The target was a Uma2 family endonuclease from an unclassified Microcoleus, possibly a single domain of that protein. Its binding site combined strand and loop residues, with polar and charged side chains alongside nonpolar ones. The binder was a nanobody of 119 residues, numbered here sequentially rather than by an antibody scheme. All structures and binding effects described here were computed, not measured.

Target sequence: MPYSANLKFRCVRPDSTVDFDRDVKVPNYARSGIQEVWLWDLEENCLEVYRQPTINGYTSIQKFERGQQISPLAFPDFVVSIDLILG

Starting nanobody: QVQLVESGGGLVQAGGTLKLSCAASGSLSSNYTLAWYRQAPGKQRELVASITSDDNTYYADSVKGRFTISKDNAENTLYLRMNSLKPEDTAVYYCKATDISSYTTEHYWGQGTQVTVSS

Folding the sequences together gives this model.
């Protein structure tokens, strides 16, 4: 299994007054060239997928919900159901 | 049913350029990934680059900055432009489509095209 330098997994807690993952960590991942970030939004019950890193952040941000499927960019044959991710 | 046919392989000297094409027949869904894989003799097949239906791209570290993946939706064709080729890029290159629907995932492979990079 390759290192997660090309894919990061994070959870966002619903009661935070500062969204540290969205406002600090994700922009830092983009500046570092991390190609893809998956963020579990526990409040909205969705998966946020960040792609296309630049020095100014990610230019592709998509939300996935129950009933949808996705594969990581680095593992296109590994298809994951959003239902399984959200539990 | 989707069929994939690669072309554009050949013999090239180190430092050279090749452009691979993969023509797709048939229809893909609105949610798919197209990819180039390669397999050198005695090695496992490895992902080189991928592009999603939404044009998000990925490159293996070994090819970043040298290779460019692209697609032409009107021509149903996937491309790989390979610049600054090295002997370690020698391999059979395969086109792959992964077509994702709500209920099924379909996998389609091309037959491969040989790329040989001489020193």
């Amino acid at each position: 299994m390759p290192y997660s330098a090309n894919l990061k997994f994070r959870c966002v807690r619903p009661d935070s007054t500062v969204d540290f993952d969205r406002d600090v960590k994700v922009p830092n991942y983009a500046r570092s060239g991390i190609q893809e970030v998956w963020l579990w939004d526990l409040e909205e019950n969705c998966l946020e997928v960040y792609r296309q890193p630049t020095i100014n952040g990610y230019t592709s941000i998509q939300k996935f919900e129950r009933g949808q499927q996705i594969s990581p960019l680095a593992f296109p044959d590994f298809v994951v159901s959003i239902d399984l991710i959200l539990g | 049913q989707v069929q994939l046919v690669e072309s554009g392989g050949g013999l090239v000297q180190a430092g050279g350029t090749l452009k691979l094409s993969c023509a797709a027949s048939g229809s893909l869904s609105s949610n798919y990934t197209l990819a180039w894989y390669r397999q050198a003799p005695g090695k496992q097949r490895e992902l080189v680059a991928s592009i999603t239906s939404d044009d998000n791209t990925y490159y293996a570290d070994s090819v970043k900055g040298r290779f460019t993946i692209s697609k032409d939706n009107a021509e149903n064709t996937l491309y790989l432009r390979m610049n600054s080729l090295k002997p370690e890029d020698t391999a059979v290159y395969y086109c792959k489509a992964t077509d994702i629907s709500s209920y099924t995932t379909e996998h389609y492979w091309g037959q491969g095209t040989q790329v040989t990079v001489s020193s």

In the starting model, the binder's CDR2 loop hydrogen bonded to target Gln35, Gln52, Ser60, Gln62 and the Leu73 backbone. Binder Thr33 and Leu47 rested on target Pro76, while binder Tyr37, Lys96 and Thr98 converged on target Asp77. A script chose the mutations, applying each set to the best design so far.

## Design 1: positions 55 and 98

With p.Asp55Leu and p.Thr98Leu, predicted binding was essentially unchanged. Binder Asp55 had only grazed target Gln52, and its replacement found no steady partner. In CDR3, Leu98 exchanged threonine's hydrogen bond to target Asp77 for packing against Pro76 and Val79, while binder Thr33 lost touch with Pro76. Gains and losses may have cancelled, and the starting design was retained.

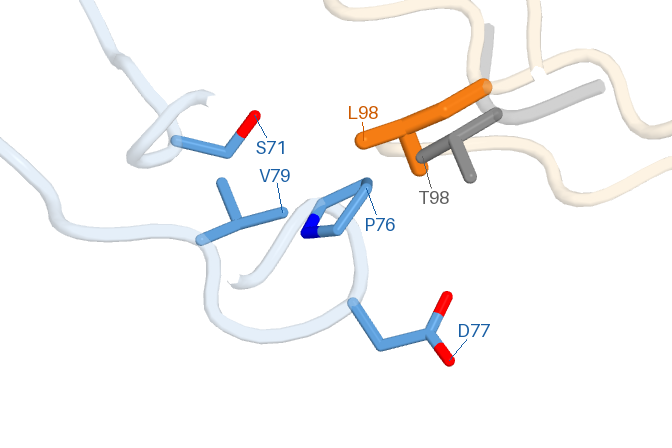
The p.Thr98Leu mutation near target Pro76, Asp77 and Val79, with the old side chain gray, the new one orange and target residues blue. Dashes in these pictures mark polar contacts in a single prediction; the text follows the consensus of the predictions, so the two can differ.

## Design 2: positions 58 and 59

The pair p.Tyr58Asp and p.Tyr59Val was predicted to bind worse. Binder Tyr58 had lain against target Asn6, Gln35, Leu73 and Ala74, and Tyr59 had bonded to Gln35 through its backbone. The variant had no reliable binding geometry. Replacing a broad ring with a small charge beside nonpolar residues was a plausible cause, though neither mutation was tested alone.

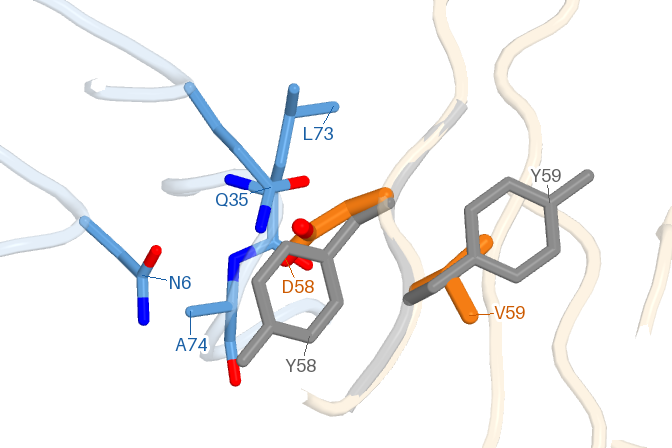
The p.Tyr58Asp and p.Tyr59Val mutations, overlaid on the earlier pose beside target Asn6, Gln35, Leu73 and Ala74.

## Design 3: position 98

On its own, p.Thr98Ser reduced predicted binding. Serine kept the kind of hydroxyl with which threonine had bonded to target Asp77, yet the complex could not be modelled with confidence. The missing methyl group may have supplied useful nonpolar bulk.

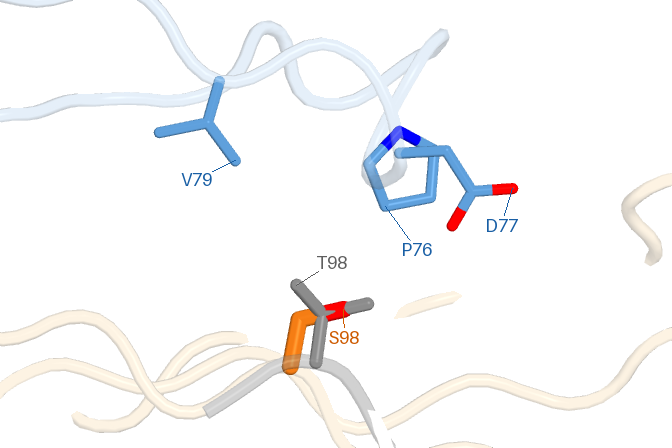
The p.Thr98Ser mutation near target Pro76, Asp77 and Val79.

## Design 4: position 98

Predicted affinity fell with p.Thr98Lys. A positive charge might have seemed a good replacement for the hydrogen bond to target Asp77, but no dependable pose emerged. Binder Lys96 already paired with that carboxylate, so another long cation may have been hard to accommodate.

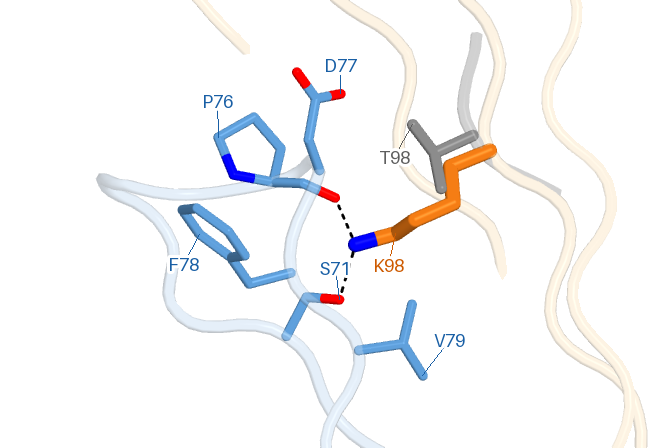
The p.Thr98Lys mutation near target Pro76, Asp77, Phe78 and Val79.

## Design 5: position 100

The mutation p.Ile100Met made predicted binding much stronger. Isoleucine had packed against target Gln69 and Val79; methionine kept both and also reached Ile70. Nearby, the backbone of binder Ser101 gained a hydrogen bond to target Gln69, and binder Ser102 bonded to the target Gly67 backbone. Binder Asp54 added packing on target Gln62, although Tyr58 left target Asn6. The flexible, unbranched methionine probably let CDR3 settle more closely. This became the best design so far.

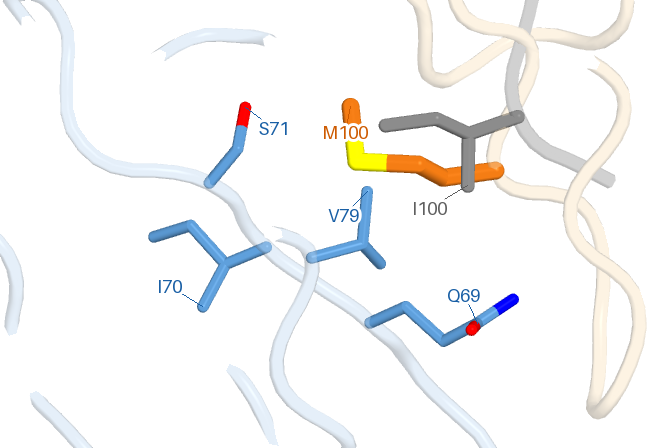
The p.Ile100Met mutation near target Gln69, Ile70, Ser71 and Val79.

## Design 6: positions 50 and 107

Combining p.Ser50Asp with p.His107Trp sharply reduced predicted binding. Binder Ser50 had hydrogen bonded to the target Leu73 backbone, whereas His107 had only brushed target Asp77. Without a credible pose the cause remained uncertain: aspartate may have buried a charge where a hydroxyl had fitted, or tryptophan may have been too bulky.

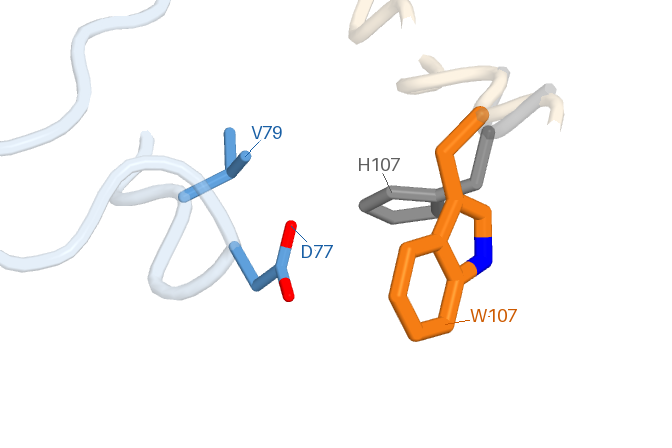
The p.His107Trp mutation, overlaid on the earlier pose near target Asp77 and Val79.

## Design 7: positions 96, 98 and 102

A design carrying p.Lys96Ile, p.Thr98Val and p.Ser102Ala underperformed badly in silico. It removed the side chains behind the salt bridge to target Asp77 and the hydrogen bond to target Gly67, and its placement was uncertain. Binder Thr98 had by then been making only marginal contact. Leaving Asp77 without a countercharge was a likely cost, though that change was not isolated.

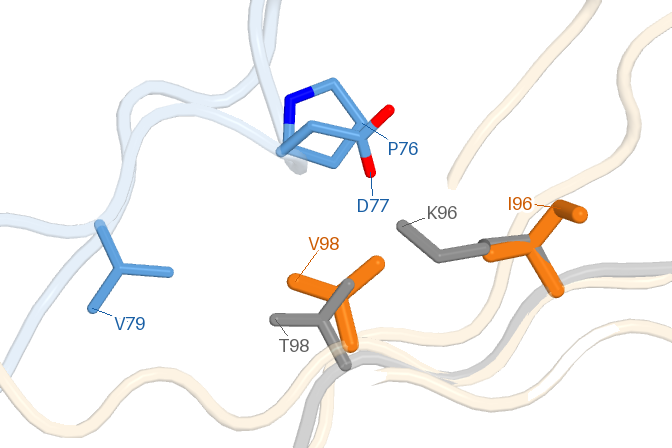
The p.Thr98Val and p.Lys96Ile mutations, overlaid on the earlier pose near target Pro76, Asp77 and Val79.

## Design 8: positions 54, 56 and 58

Predicted affinity rose with p.Asp54Asn, p.Asn56Asp and p.Tyr58Phe. Binder Asp56 formed a salt bridge with target Arg51, which asparagine had merely packed against, and kept the bond to Ser60. Its hydrogen bond to target Gln52 was lost, but the binder Thr57 backbone supplied one instead. Binder Asn54 moved its hydrogen bond from target Gln62 to Ser60, and Phe58 added target Asn6 to its contacts with Leu73 and Ala74.

In effect, the loop's negative charge had moved next to the arginine, an attractive but unproven explanation. All three mutations were carried forward.

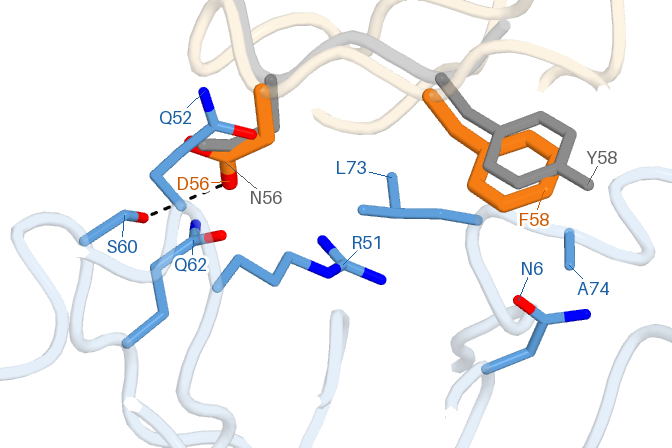
The p.Asn56Asp and p.Tyr58Phe mutations among target Asn6, Arg51, Gln52, Ser60, Leu73 and Ala74.

## Design 9: position 100

Introducing p.Met100Phe weakened predicted binding. Phenylalanine touched the same target residues as methionine, Gln69, Ile70 and Val79, so the contacts did not explain the loss. A rigid ring may have followed this surface less well than a flexible chain.

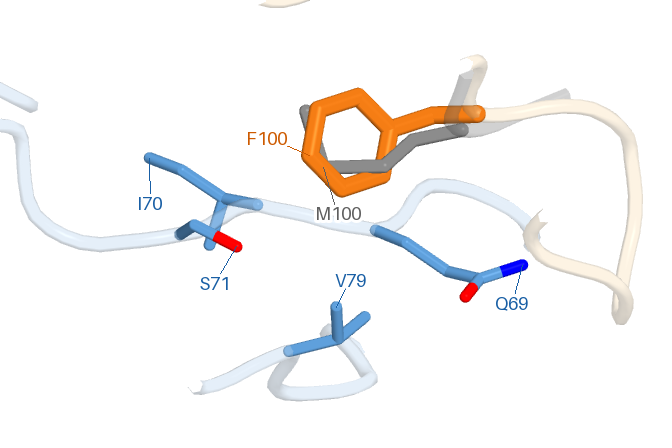
The p.Met100Phe mutation near target Gln69, Ile70 and Val79.

## Design 10: positions 58 and 100

With p.Phe58Ser and p.Met100Trp, the nanobody was predicted to bind far worse. No trustworthy complex was obtained. Serine removed the ring covering target Asn6, Leu73 and Ala74, while tryptophan put a still larger ring where phenylalanine had already fared poorly. Either could have been responsible.

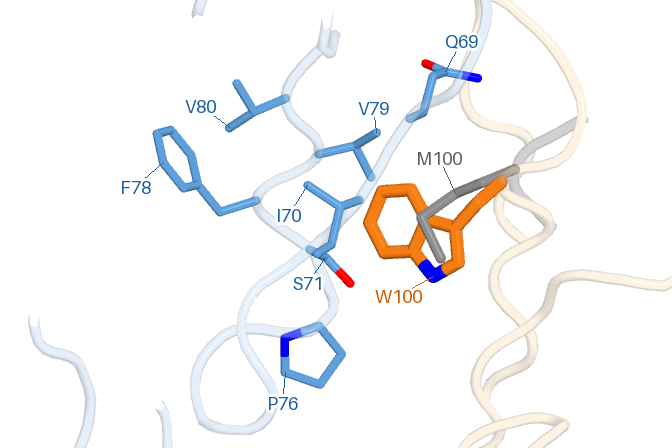
The p.Met100Trp mutation, overlaid on the earlier pose near target Gln69, Ile70 and Val79.

## Design 11: position 57

The mutation p.Thr57Gln left predicted binding about level. Both residues bonded to target Gln52 through the binder backbone, which probably made the side chain unimportant. Threonine stayed.

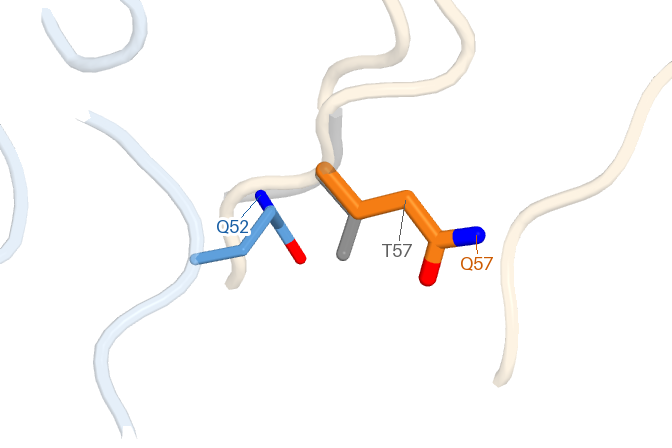
The p.Thr57Gln mutation beside target Gln52.

## Design 12: positions 50 and 98

Together, p.Ser50Thr and p.Thr98Val improved predicted binding. Binder Thr50 preserved the hydrogen bond to the target Leu73 backbone and, with its extra methyl group, also packed against that residue. Val98, like threonine, only skimmed target Pro76, Asp77 and Val79, but binder Lys96 now packed against its salt bridge partner Asp77. Both conservative changes may have tightened the fit, and both entered the best design so far.

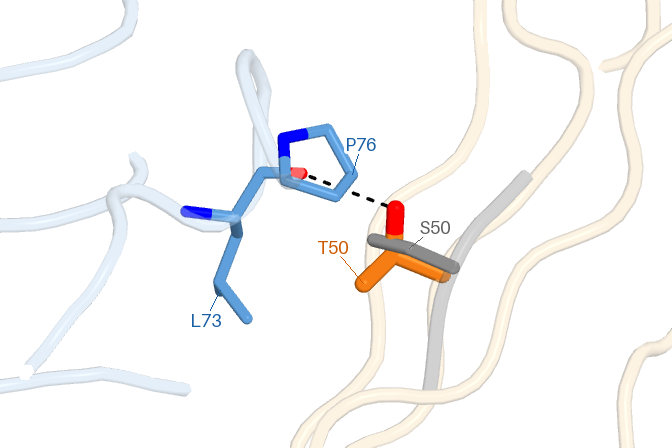
The p.Ser50Thr mutation near target Leu73 and Pro76.

## Design 13: positions 56, 58 and 98

The reversions p.Asp56Asn, p.Phe58Tyr and p.Val98Thr lowered predicted affinity. Binder Asn56 still bonded to target Ser60 but could not form the salt bridge with Arg51. Tyr58 lacked a contact that phenylalanine had been making with target Gln35, and binder Lys96 lost its packing on target Asp77. Binder Asn54 also shifted its bond from target Ser60 to Gln62. The loss could not be assigned to one reversion.

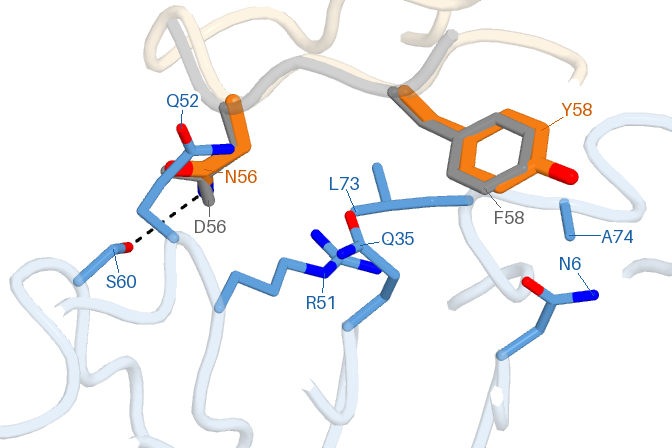
The p.Asp56Asn and p.Phe58Tyr mutations near target Gln35, Arg51, Ser60 and Leu73.

## Design 14: positions 54 and 56

Predicted binding was weaker with p.Asn54Gly and p.Asp56Asn. Glycine gave up the hydrogen bond to target Ser60 and the packing on Gln62, while Asn56 again forfeited the salt bridge to target Arg51. The result was consistent with a useful charge at binder position 56, although glycine could also have loosened the loop.

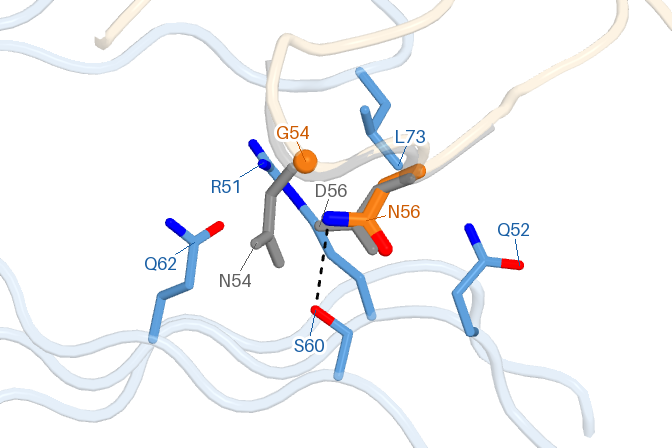
The p.Asp56Asn and p.Asn54Gly mutations near target Arg51, Gln52, Ser60 and Gln62.

## Design 15: positions 31 and 98

A large fall in predicted affinity followed p.Asn31Arg and p.Val98Ser. In CDR1, Asn31 had bonded to the target Gln69 backbone, whereas arginine made no lasting contact. Ser98 retained only a faint touch on target Pro76. Binder Lys96 lost its packing on target Asp77, and a backbone bond to target Gln69 passed from binder Thr104 to Ser102. Serine at 98 had been unfavorable before, but the arginine may have shared the blame.

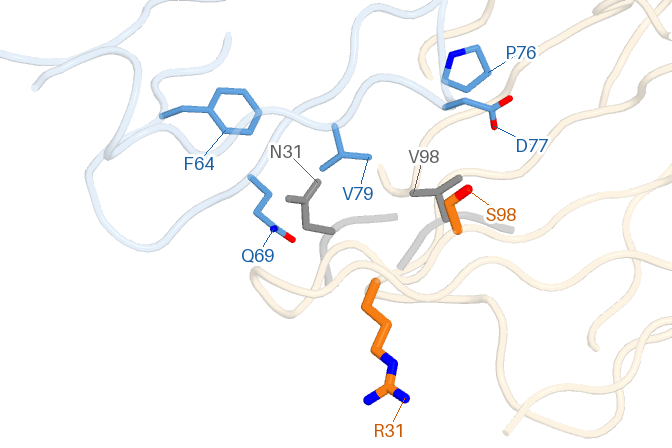
The p.Val98Ser and p.Asn31Arg mutations near target Gln69, Pro76, Asp77 and Val79.

## Design 16: positions 56, 58 and 102

The combination of p.Asp56His, p.Phe58Tyr and p.Ser102Phe underperformed in silico. Binder His56 hydrogen bonded to target Gln52 and Ser60 but made no salt bridge with Arg51. Tyr58 again missed target Gln35, and binder Asn54 and Thr57 lost their bonds to target Ser60 and Gln52, respectively. New packing of binder Phe102 on target Gly67 apparently did not compensate.

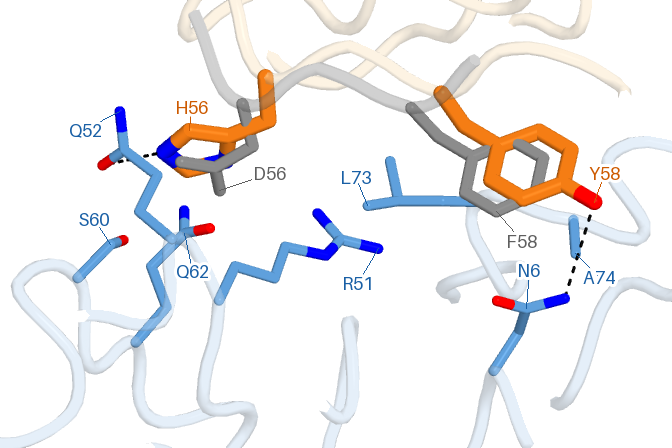
The p.Asp56His and p.Phe58Tyr mutations near target Arg51, Gln52, Ser60 and Leu73.

## Design 17: positions 56, 98 and 104

Predicted binding was greatly reduced by p.Asp56His, p.Val98His and p.Thr104Asn. Binder His56 packed more widely but lacked the salt bridge to target Arg51, and neighboring Asn54 and Thr57 lost their hydrogen bonds. Binder His98 bonded to target Asp77 and the Pro76 backbone, while Asn104 kept the backbone bond to target Gln69. The new bonds may not have repaid the cost of burying polar groups and disturbing CDR2.

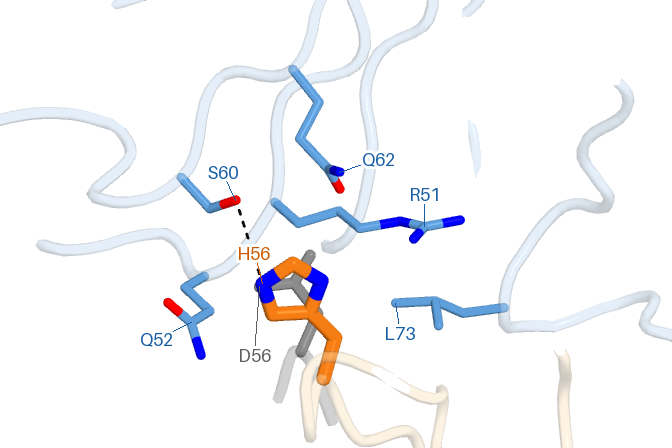
The p.Asp56His mutation near target Arg51, Gln52, Ser60 and Leu73.

## Design 18: position 54

With p.Asn54Gln, predicted binding held roughly steady. The longer amide still packed on target Gln62 but no longer bonded to Ser60, suggesting that this hydrogen bond contributed little. Asparagine was retained.

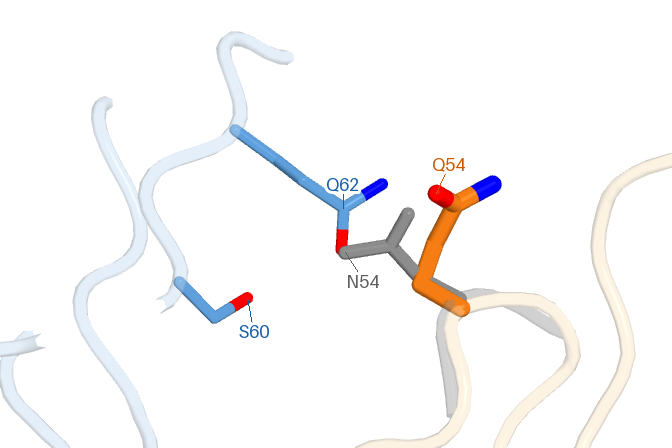
The p.Asn54Gln mutation beside target Ser60 and Gln62.

## What the predictions favored

Design 12 was the best overall, with a confidently modelled interface and far stronger predicted binding than the starting nanobody. It carried p.Ser50Thr, p.Asp54Asn, p.Asn56Asp, p.Tyr58Phe, p.Thr98Val and p.Ile100Met.

Final nanobody: QVQLVESGGGLVQAGGTLKLSCAASGSLSSNYTLAWYRQAPGKQRELVATITSNDDTFYADSVKGRFTISKDNAENTLYLRMNSLKPEDTAVYYCKAVDMSSYTTEHYWGQGTQVTVSS

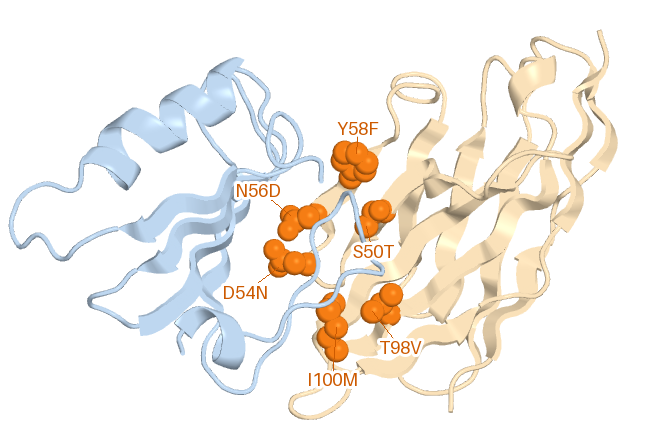
The whole final complex, with the target pale blue, the binder pale orange and side chains that differ from the start as orange spheres.

The clearest preference was for flexible, nonpolar methionine at binder position 100, against target Gln69, Ile70 and Val79, the only gain traced to a single mutation. Around it, CDR3 and Asn31 hydrogen bonded to target Gln69, largely through backbone atoms.

Evidence from combined mutations favored complementary charges, with binder Asp56 facing target Arg51 and binder Lys96, supported by Tyr37, facing target Asp77. It also favored phenylalanine at binder position 58 over target Leu73 and Ala74, a small hydroxyl-bearing threonine at 50, and modest nonpolar bulk such as valine at 98. Binder position 54 accepted either amide, and 57 tolerated glutamine.

The predictions argued against aromatic rings at binder position 100 and serine or lysine at 98. Less directly, they discouraged small polar residues at 58, a negative charge at 50, and the loss of either salt bridge.